The binder covers a largely nonpolar patch on a putative acyl-CoA thioester hydrolase from Hyphomicrobiales, where a helix beginning with two glycines lies beside a strand and a loop. The binder is a nanobody of 116 residues. All structures and binding effects here are computed predictions, not experimental findings.

Target sequence: MDASAAALPLVRTLTLPSEANLNGGVFGGWIMAELDKAAGLLGMRRARGACSTVAVENLRFLAPLRVGEEFSIYGEVESVGRSSMRLKLDGFAASPSGGEQRRVVEALFVSVALDADGRSRPVP

Starting nanobody: EVQLVESGGGLVQPGRSLTLSCAASGFTLSGLFTGWYRQAPGKQRELVAAIFKKMIAYADSVKGRFTISRDNAKNSIYLQMNSLRPEDTALYYCAAGDASGSKMYWGQGTQVTVSS

The two are predicted to dock like this:
């Protein structure tokens, strides 16, 4: 992964309290939902249209994400096949008042570009 | 009535396997975040494995040894636990809910004890 063309985050949000986690950890399902949104946004931008996730590889929770932290997801298109895209996502936590980011989650999404009938189509 | 019921726990020797099952009634698991958590004595409850849409995640400590799966026809999730270690000893909970985390359903738990 080359950081020379670092993009703005796909997602940046404040981690809100959840009923299930009173000890400052963030519910893993919430993180997975944010990853799904980020992958969808990146995939639709690259495919210039609809896409569908067909697989998710190497999803890892690397560190705890605390309630009240800023959560940011960055992504890049790792590679493009005929109709498929490999989308690399990394999630980071930081204090909302500033400070160093730490990587808390990573995942690789495989998405397929779709035509109007929902069939696979070439990625432009 | 909404219910999650775990089964399959027990006492096993290190290196052995167990399969945990969790059946849901009163609601449908498909489309929800679903997963297994565990809590050892004196420790906080931690996520072990989860499924949401096409995403499956594992805690680093169980990756490669545990496999989560979901059977939508049986409205159930499973945890295949291989190569069990003493540190896997815990009360294992099935959980389901929307991905926002605002509403979660929990089972009562099934005990897994790994000791020689």
């Amino acid at each position: 992964m080359d950081a020379s063309a670092a993009a703005l985050p796909l997602v940046r949000t404040l981690t809100l309290p959840s009923e299930a986690n009173l000890n400052g950890g963030v519910f893993g399902g919430w993180i997975m939902a944010e990853l799904d949104k980020a992958a969808g946004l990146l995939g639709m931008r690259r495919a210039r249209g609809a896409c569908s996730t067909v697989a998710v590889e190497n999803l890892r929770f690397l560190a705890p994400l605390r309630v009240g932290e800023e959560f940011s997801i960055y992504g890049e298109v790792e590679s493009v096949g005929r109709s498929s895209m490999r989308l690399k996502l990394d999630g980071f936590a930081a204090s909302p008042s500033g400070g160093e980011q730490r990587r808390v989650v990573e995942a690789l999404f495989v998405s397929v570009a779709l035509d109007a009938d929902g069939r696979s189509r070439p990625v432009p | 009535e909404v219910q999650l019921v775990e089964s399959g726990g027990g006492l096993v020797q290190p290196g052995r396997s167990l399969t945990l099952s969790c059946a849901a009634s009163g609601f449908t698991l498909s489309g929800l975040f679903t997963g297994w958590y565990r809590q050892a004595p004196g420790k906080q409850r931690e996520l072990v494995a989860a499924i949401f849409k096409k995403m499956i995640a594992y805690a680093d400590s169980v990756k490669g040894r545990f496999t989560i799966s979901r059977d939508n026809a049986k409205n159930s999730i499973y945890l295949q636990m291989n190569s069990l270690r003493p540190e896997d000893t815990a009360l294992y909970y099935c959980a389901a809910g929307d991905a926002s985390g605002s509403k979660m359903y929990w089972g009562q738990g099934t005990q897994v004890t790994v000791s020689s």

Numbering runs sequentially along each chain, without an antibody scheme, and substitutions are always in the binder. Initially, binder F33 in CDR1, F52 in CDR2 and A99 in CDR3 rest on the target helix, while binder M55 reaches between helix and strands. Each candidate is made from and compared with the working design, the best so far.

Could F33W, K54L and D98V cost the binder some of its grip? Yes, the predicted grip loosens, and the starting design stays. Beforehand, binder F33 lies on target G29 and M32, K54 meets target T53, and D98 has no steady partner. The candidate cannot be placed reliably, so the cause is unclear.

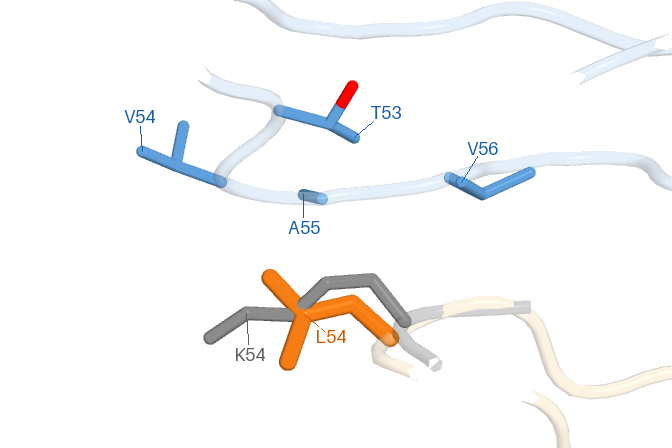
K54L beside target T53 to V56, with the old side chain gray, the new one orange and target residues blue. Throughout, dashed lines are the polar contacts of just the one model drawn; the text goes by what most predictions agree on, which may be fewer bonds.

Is there any binding benefit from F33Y, D98P and S100D? Yes, a predicted benefit, and all three enter the working design. Binder Y33 keeps target G29 and M32 and adds F27 and G28, while binder P98 and D100 only graze the surface. Elsewhere, binder K63 gains target R60, and binder K53 and K54 lose packing against target D36 and T53. Glycines leave backbone exposed for a flat ring to cover, which may favor tyrosine, though its share is not isolated.

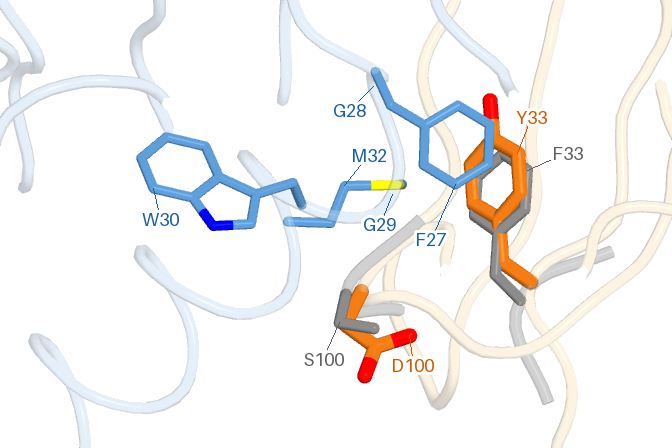
F33Y and S100D with target F27 to W30 and M32.

Does the Y33F, M55L and I56T variant hold on more tightly? Seemingly not; its modelled grip loosens sharply, leaving no dependable pose. In the working design, binder M55 nestles among target M32, D36, V56, L59 and F109, whereas binder I56 is peripheral. Branched leucine may fit that pocket less well than flexible methionine, but the other substitutions could also contribute.

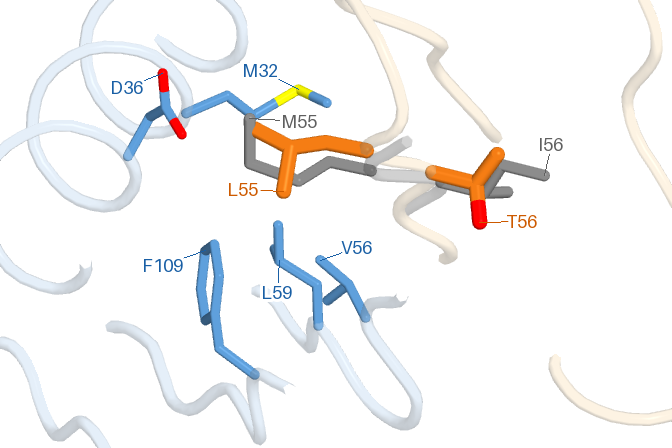
M55L and I56T with target M32, D36, V56, L59 and F109.

Are Y33E and D100S together affinity-enhancing, affinity-reducing or affinity-neutral? Strongly affinity-reducing, by prediction. Binder E33 retains target F27, G29 and M32 but loses G28, whose backbone now hydrogen bonds to binder Y37. Binder position 100 remains marginal. Placing a charge on this nonpolar patch is a plausible cost.

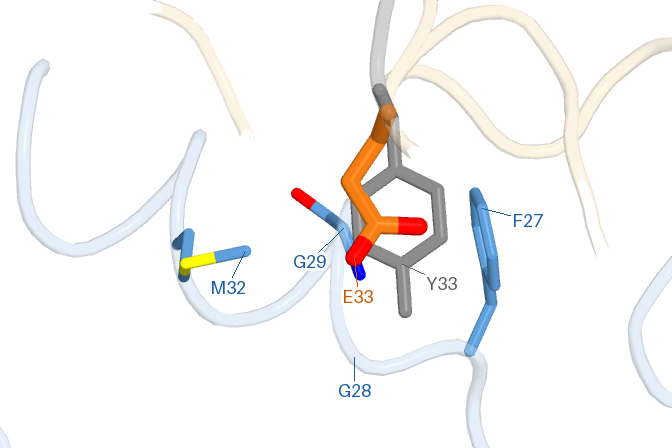
Y33E against target F27, G28, G29 and M32.

How do Y33F, F52W and A99P affect recognition of the target? Predicted recognition suffers. Binder F33 loses target F27, while W52 keeps target M32 and A33. Binder P99 preserves the backbone hydrogen bond to target W30 and adds A33, and binder A57 gains target M32. With so much retained, the contacts do not single out a cause.

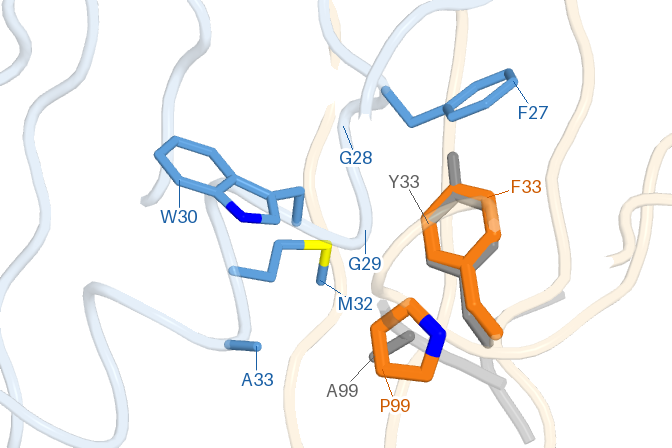
Y33F and A99P with target F27 to W30, M32 and A33.

Would the binder bind better or worse after A99L? Much worse, according to the prediction. Binder A99 sits against target G29 and shares a backbone hydrogen bond with W30; with leucine, no reliable pose emerges. The backbones approach so closely that a bulky, projecting side chain probably lacks room.

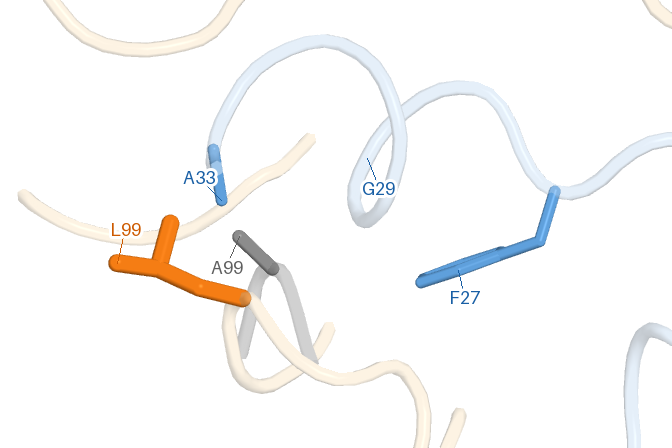
A99L beside target F27, G29 and A33.

Could K53N and K54Y weaken the binder's grip? No, the computed grip stays about as before, and the working design is unchanged. Binder N53 gives up the salt bridge to target D36, but binder Y54 hydrogen bonds to that aspartate and trades target V54 for T53 and V56. Binder A57 and D60 also gain packing. These gains may offset the lost bridge.

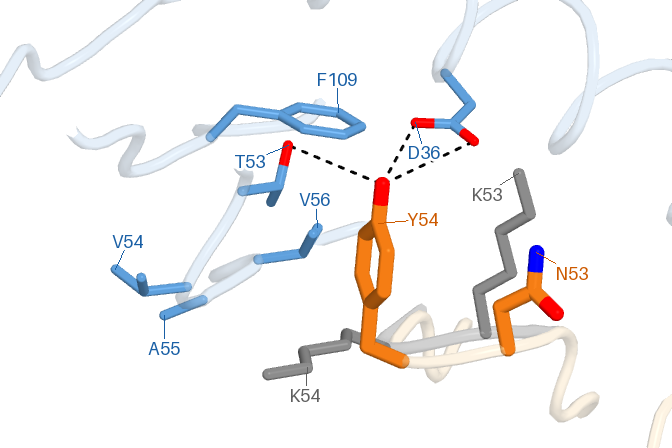
K53N and K54Y with target D36, T53 to V56 and F109.

Does any binding benefit come from A57L, A99Y and D100T? None; they are a large predicted liability, with no trustworthy pose. Both binder alanines lie directly on the target, A57 against L59 and F61 and A99 against G29. Enlarging either could push the surfaces apart.

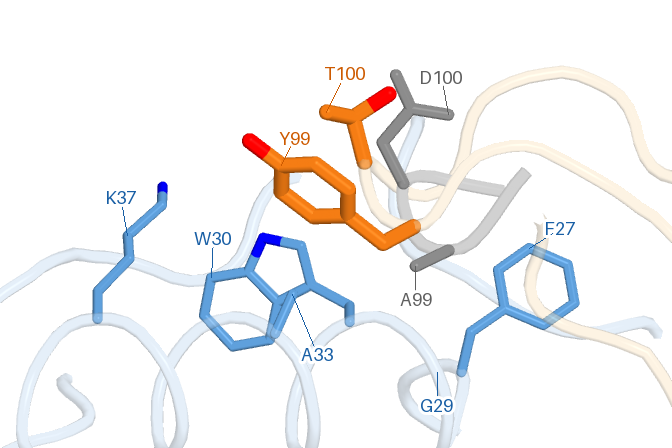
A99Y and D100T near target F27, G29, W30, A33 and K37.

Does the A99N, D100L and S102I variant hold the target more tightly? Seemingly not; its predicted hold is far weaker and its placement uncertain. Binder D100 and S102 only brush target S18 and E19, so suspicion falls on crowding at binder position 99, although this candidate cannot separate the three.

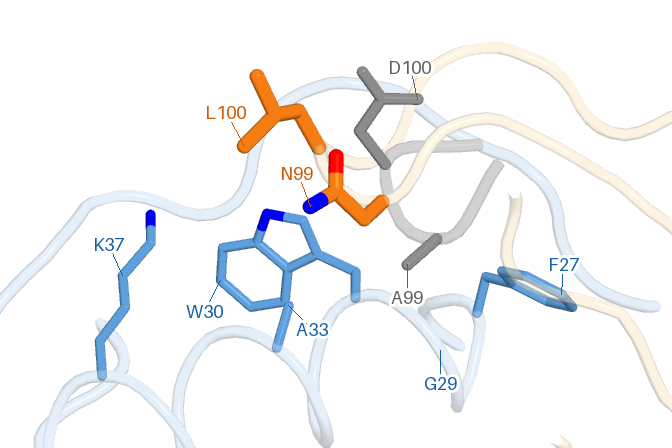
A99N and D100L near target F27, G29, W30, A33 and K37.

Do I56L, D100F and K103S count as enhancing, reducing or neutral for affinity? Greatly reducing, in the prediction. Binder I56 lightly touches target M32 and L59, and binder D100 and K103 skim target S18 and E19. The candidate has no dependable pose, and such faint contacts do not explain the loss.

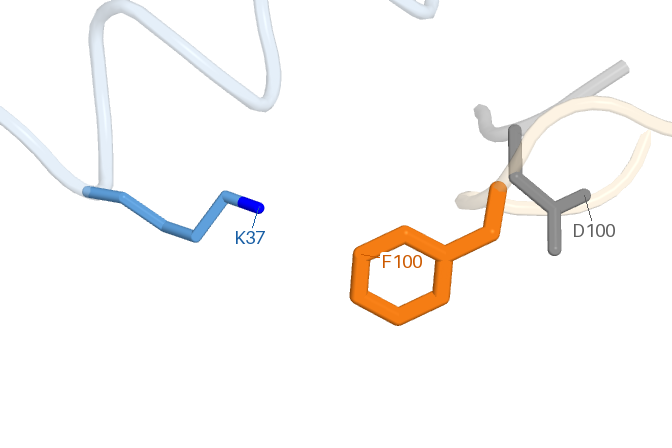
D100F near target K37, with the variant laid onto the working design's pose.

What do Y33E and M104I do to recognition of the target? Modelled recognition suffers. Binder I104 meets target A20 and F27 just as methionine does, but binder E33 loses target G28 and M32. The ring's lost coverage of the helix seems the likelier cause.

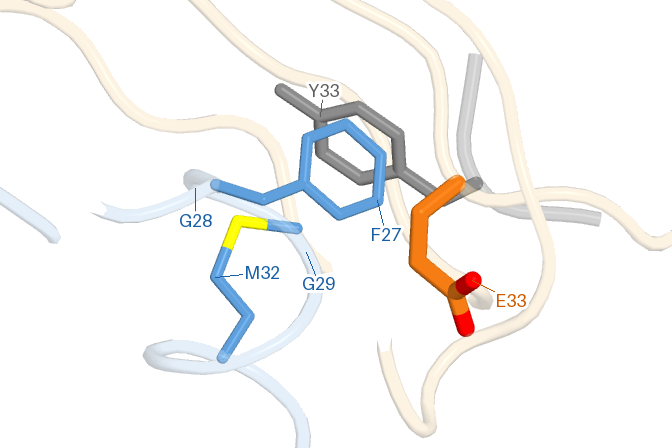
Y33E beside target F27, G28, G29 and M32.

Would binding be better or worse after Y33D and P98V? Far worse, as computed, with no reliable placement. Binder P98 only grazes target F27, whereas Y33 spreads across the start of the target helix. Short, charged aspartate is probably a poor replacement for that broad ring.

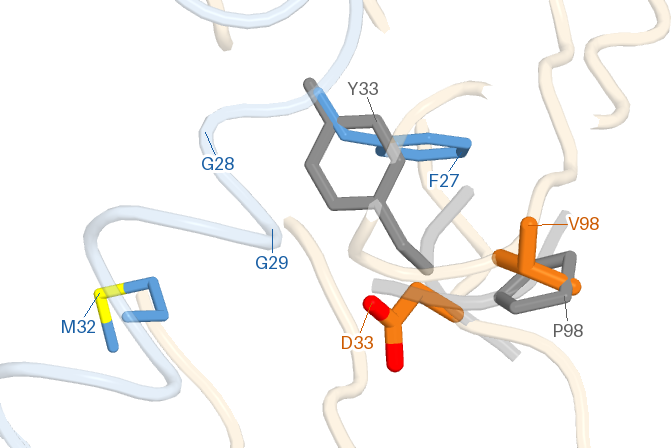
Y33D and P98V with target F27, G28, G29 and M32.

Could Y33M, A50Q and K54T cost the binder some grip? Yes, the predicted grip loosens greatly. The substitutions remove the ring over the target glycines, enlarge a residue close to target M32 and shorten one resting on target V54. Without a credible pose, lost coverage and crowding both remain possible.

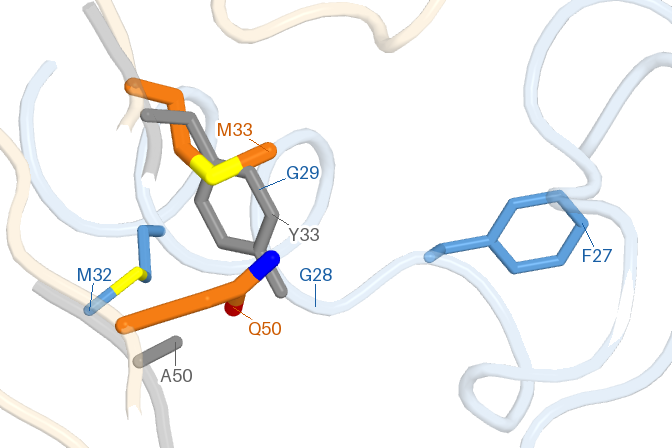
Y33M and A50Q with target F27, G28, G29 and M32.

Is there a binding benefit from F52V and I56V? None; the pair is a severe predicted liability and cannot be placed with confidence. Binder F52 covers target M32 and A33, while binder I56 makes only glancing contact. Valine at position 52 may be too short to reach the helix.

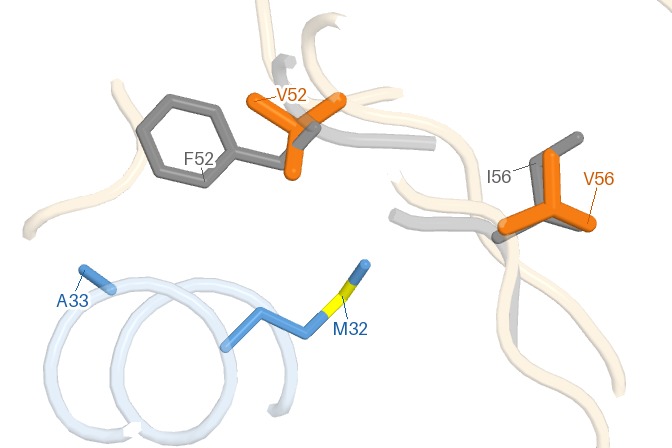
F52V and I56V beside target M32 and A33.

Does the Y33F and P98D variant hold on more firmly? Seemingly not; its computed grip loosens. Binder F33 meets the same target residues as tyrosine, and D98 brushes target F27 as proline does, so the contacts offer no explanation. The tyrosine hydroxyl, proline's stiffening of CDR3, or both may matter.

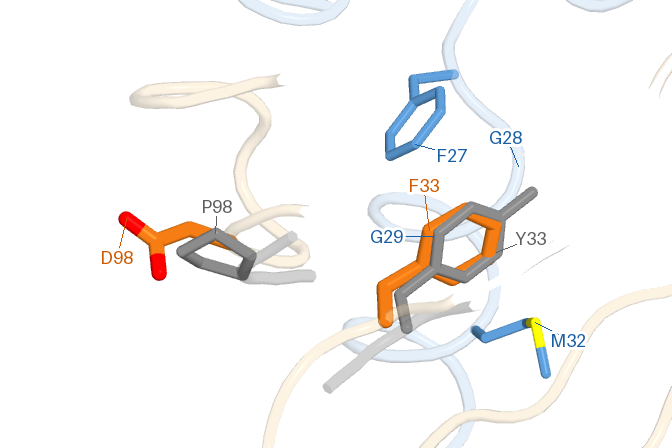
Y33F and P98D with target F27, G28, G29 and M32.

Should Y33N, K54L and M104I be classed as enhancing, reducing or neutral? They are predicted to reduce affinity. Binder N33 hydrogen bonds to the backbone of target G29 but loses G28 and M32. Binder L54 spreads over target T53 to A55, and I104 loses target A20. Despite some new packing elsewhere, the binder framework gives up contacts with target R60 and F61, including a salt bridge, which suggests a shifted fit.

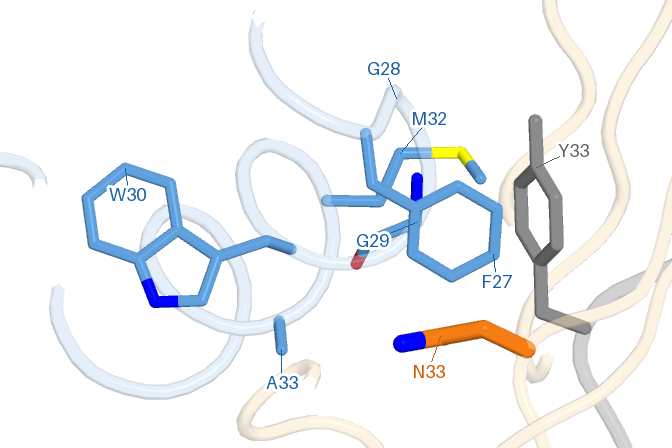
Y33N with target F27 to W30, M32 and A33.

How do L29I and F52W change recognition of the target? Predicted recognition improves, and both join the working design. Binder position 29 has no steady target contact before or after, and W52 keeps target M32 and A33. The larger ring may cover them more fully, though an indirect effect of I29 is possible. If tryptophan helps, its earlier companions Y33F and A99P presumably masked that.

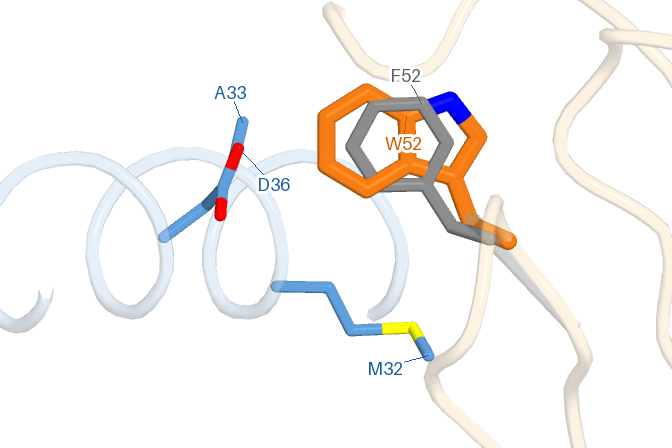
F52W beside target M32, A33 and D36.

Would the binder bind better or worse after K53G? Much worse, the prediction says. The salt bridge to target D36 disappears, with no new partner such as binder Y54 supplied alongside K53N. Glycine may also make CDR2 too flexible.

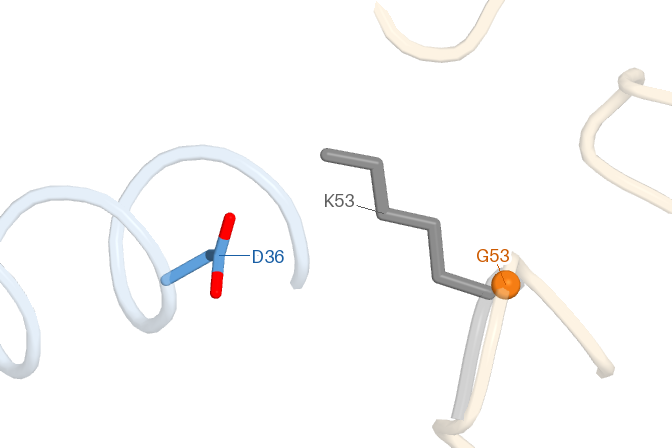
K53G beside target D36.

Could A57G cost the binder some of its grip? No, the predicted grip tightens, and the substitution is kept. Binder A57 presses on target L59 and F61, whereas glycine only skims them and M32. Lighter contact does not itself explain a gain; removing the methyl group may let the neighboring backbone settle against the target loop.

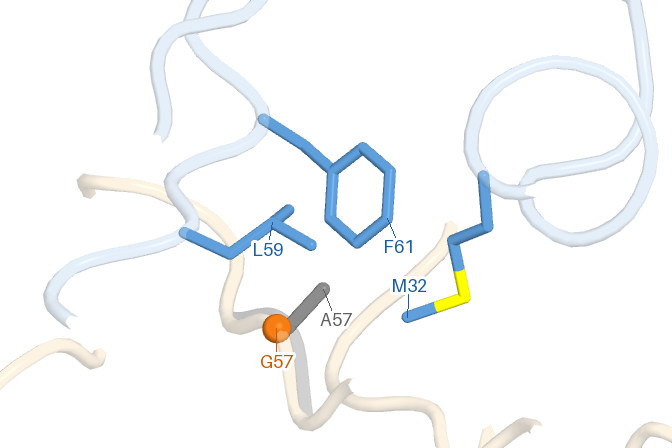
A57G with target M32, L59 and F61.

The best design overall carries L29I, F33Y, F52W, A57G, D98P and S100D. It is predicted to bind far better than the start, with a confidently modelled interface.

Final nanobody: EVQLVESGGGLVQPGRSLTLSCAASGFTISGLYTGWYRQAPGKQRELVAAIWKKMIGYADSVKGRFTISRDNAKNSIYLQMNSLRPEDTALYYCAAGPADGSKMYWGQGTQVTVSS

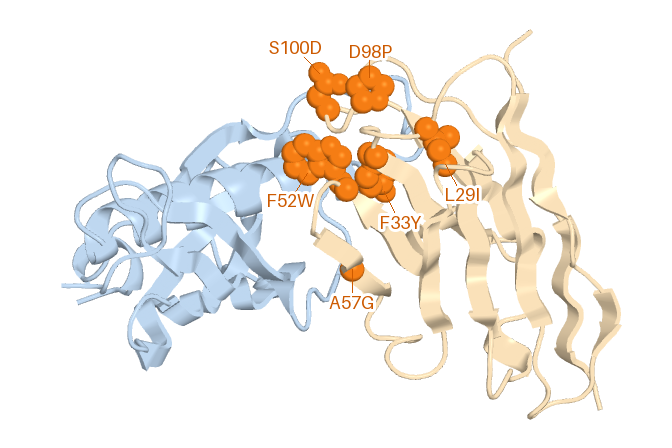
The whole final complex, with the target pale blue, the binder pale orange and side chains that differ from the start as orange spheres.

For this target, the predictions favor aromatic rings on the helix: binder Y33 over target G28, G29 and M32, and binder W52 over target M32 and A33. They favor a partner for target D36, here binder K53, and are consistent with keeping flexible M55 in the adjacent pocket, though it is never changed alone. Binder M104 and W106 cover target F27.

Small residues are favored where backbones meet. Binder A99 hydrogen bonds to target W30, and beside binder G57, Y58 and D60 pair with the target backbone at L59 and F61. The predictions argue against a bulky residue at binder position 99 and against leaving target D36 unpartnered. Less directly, since those substitutions come in groups, they also discourage charged or nonaromatic residues at binder position 33, a small one at 52 and a large one at 57.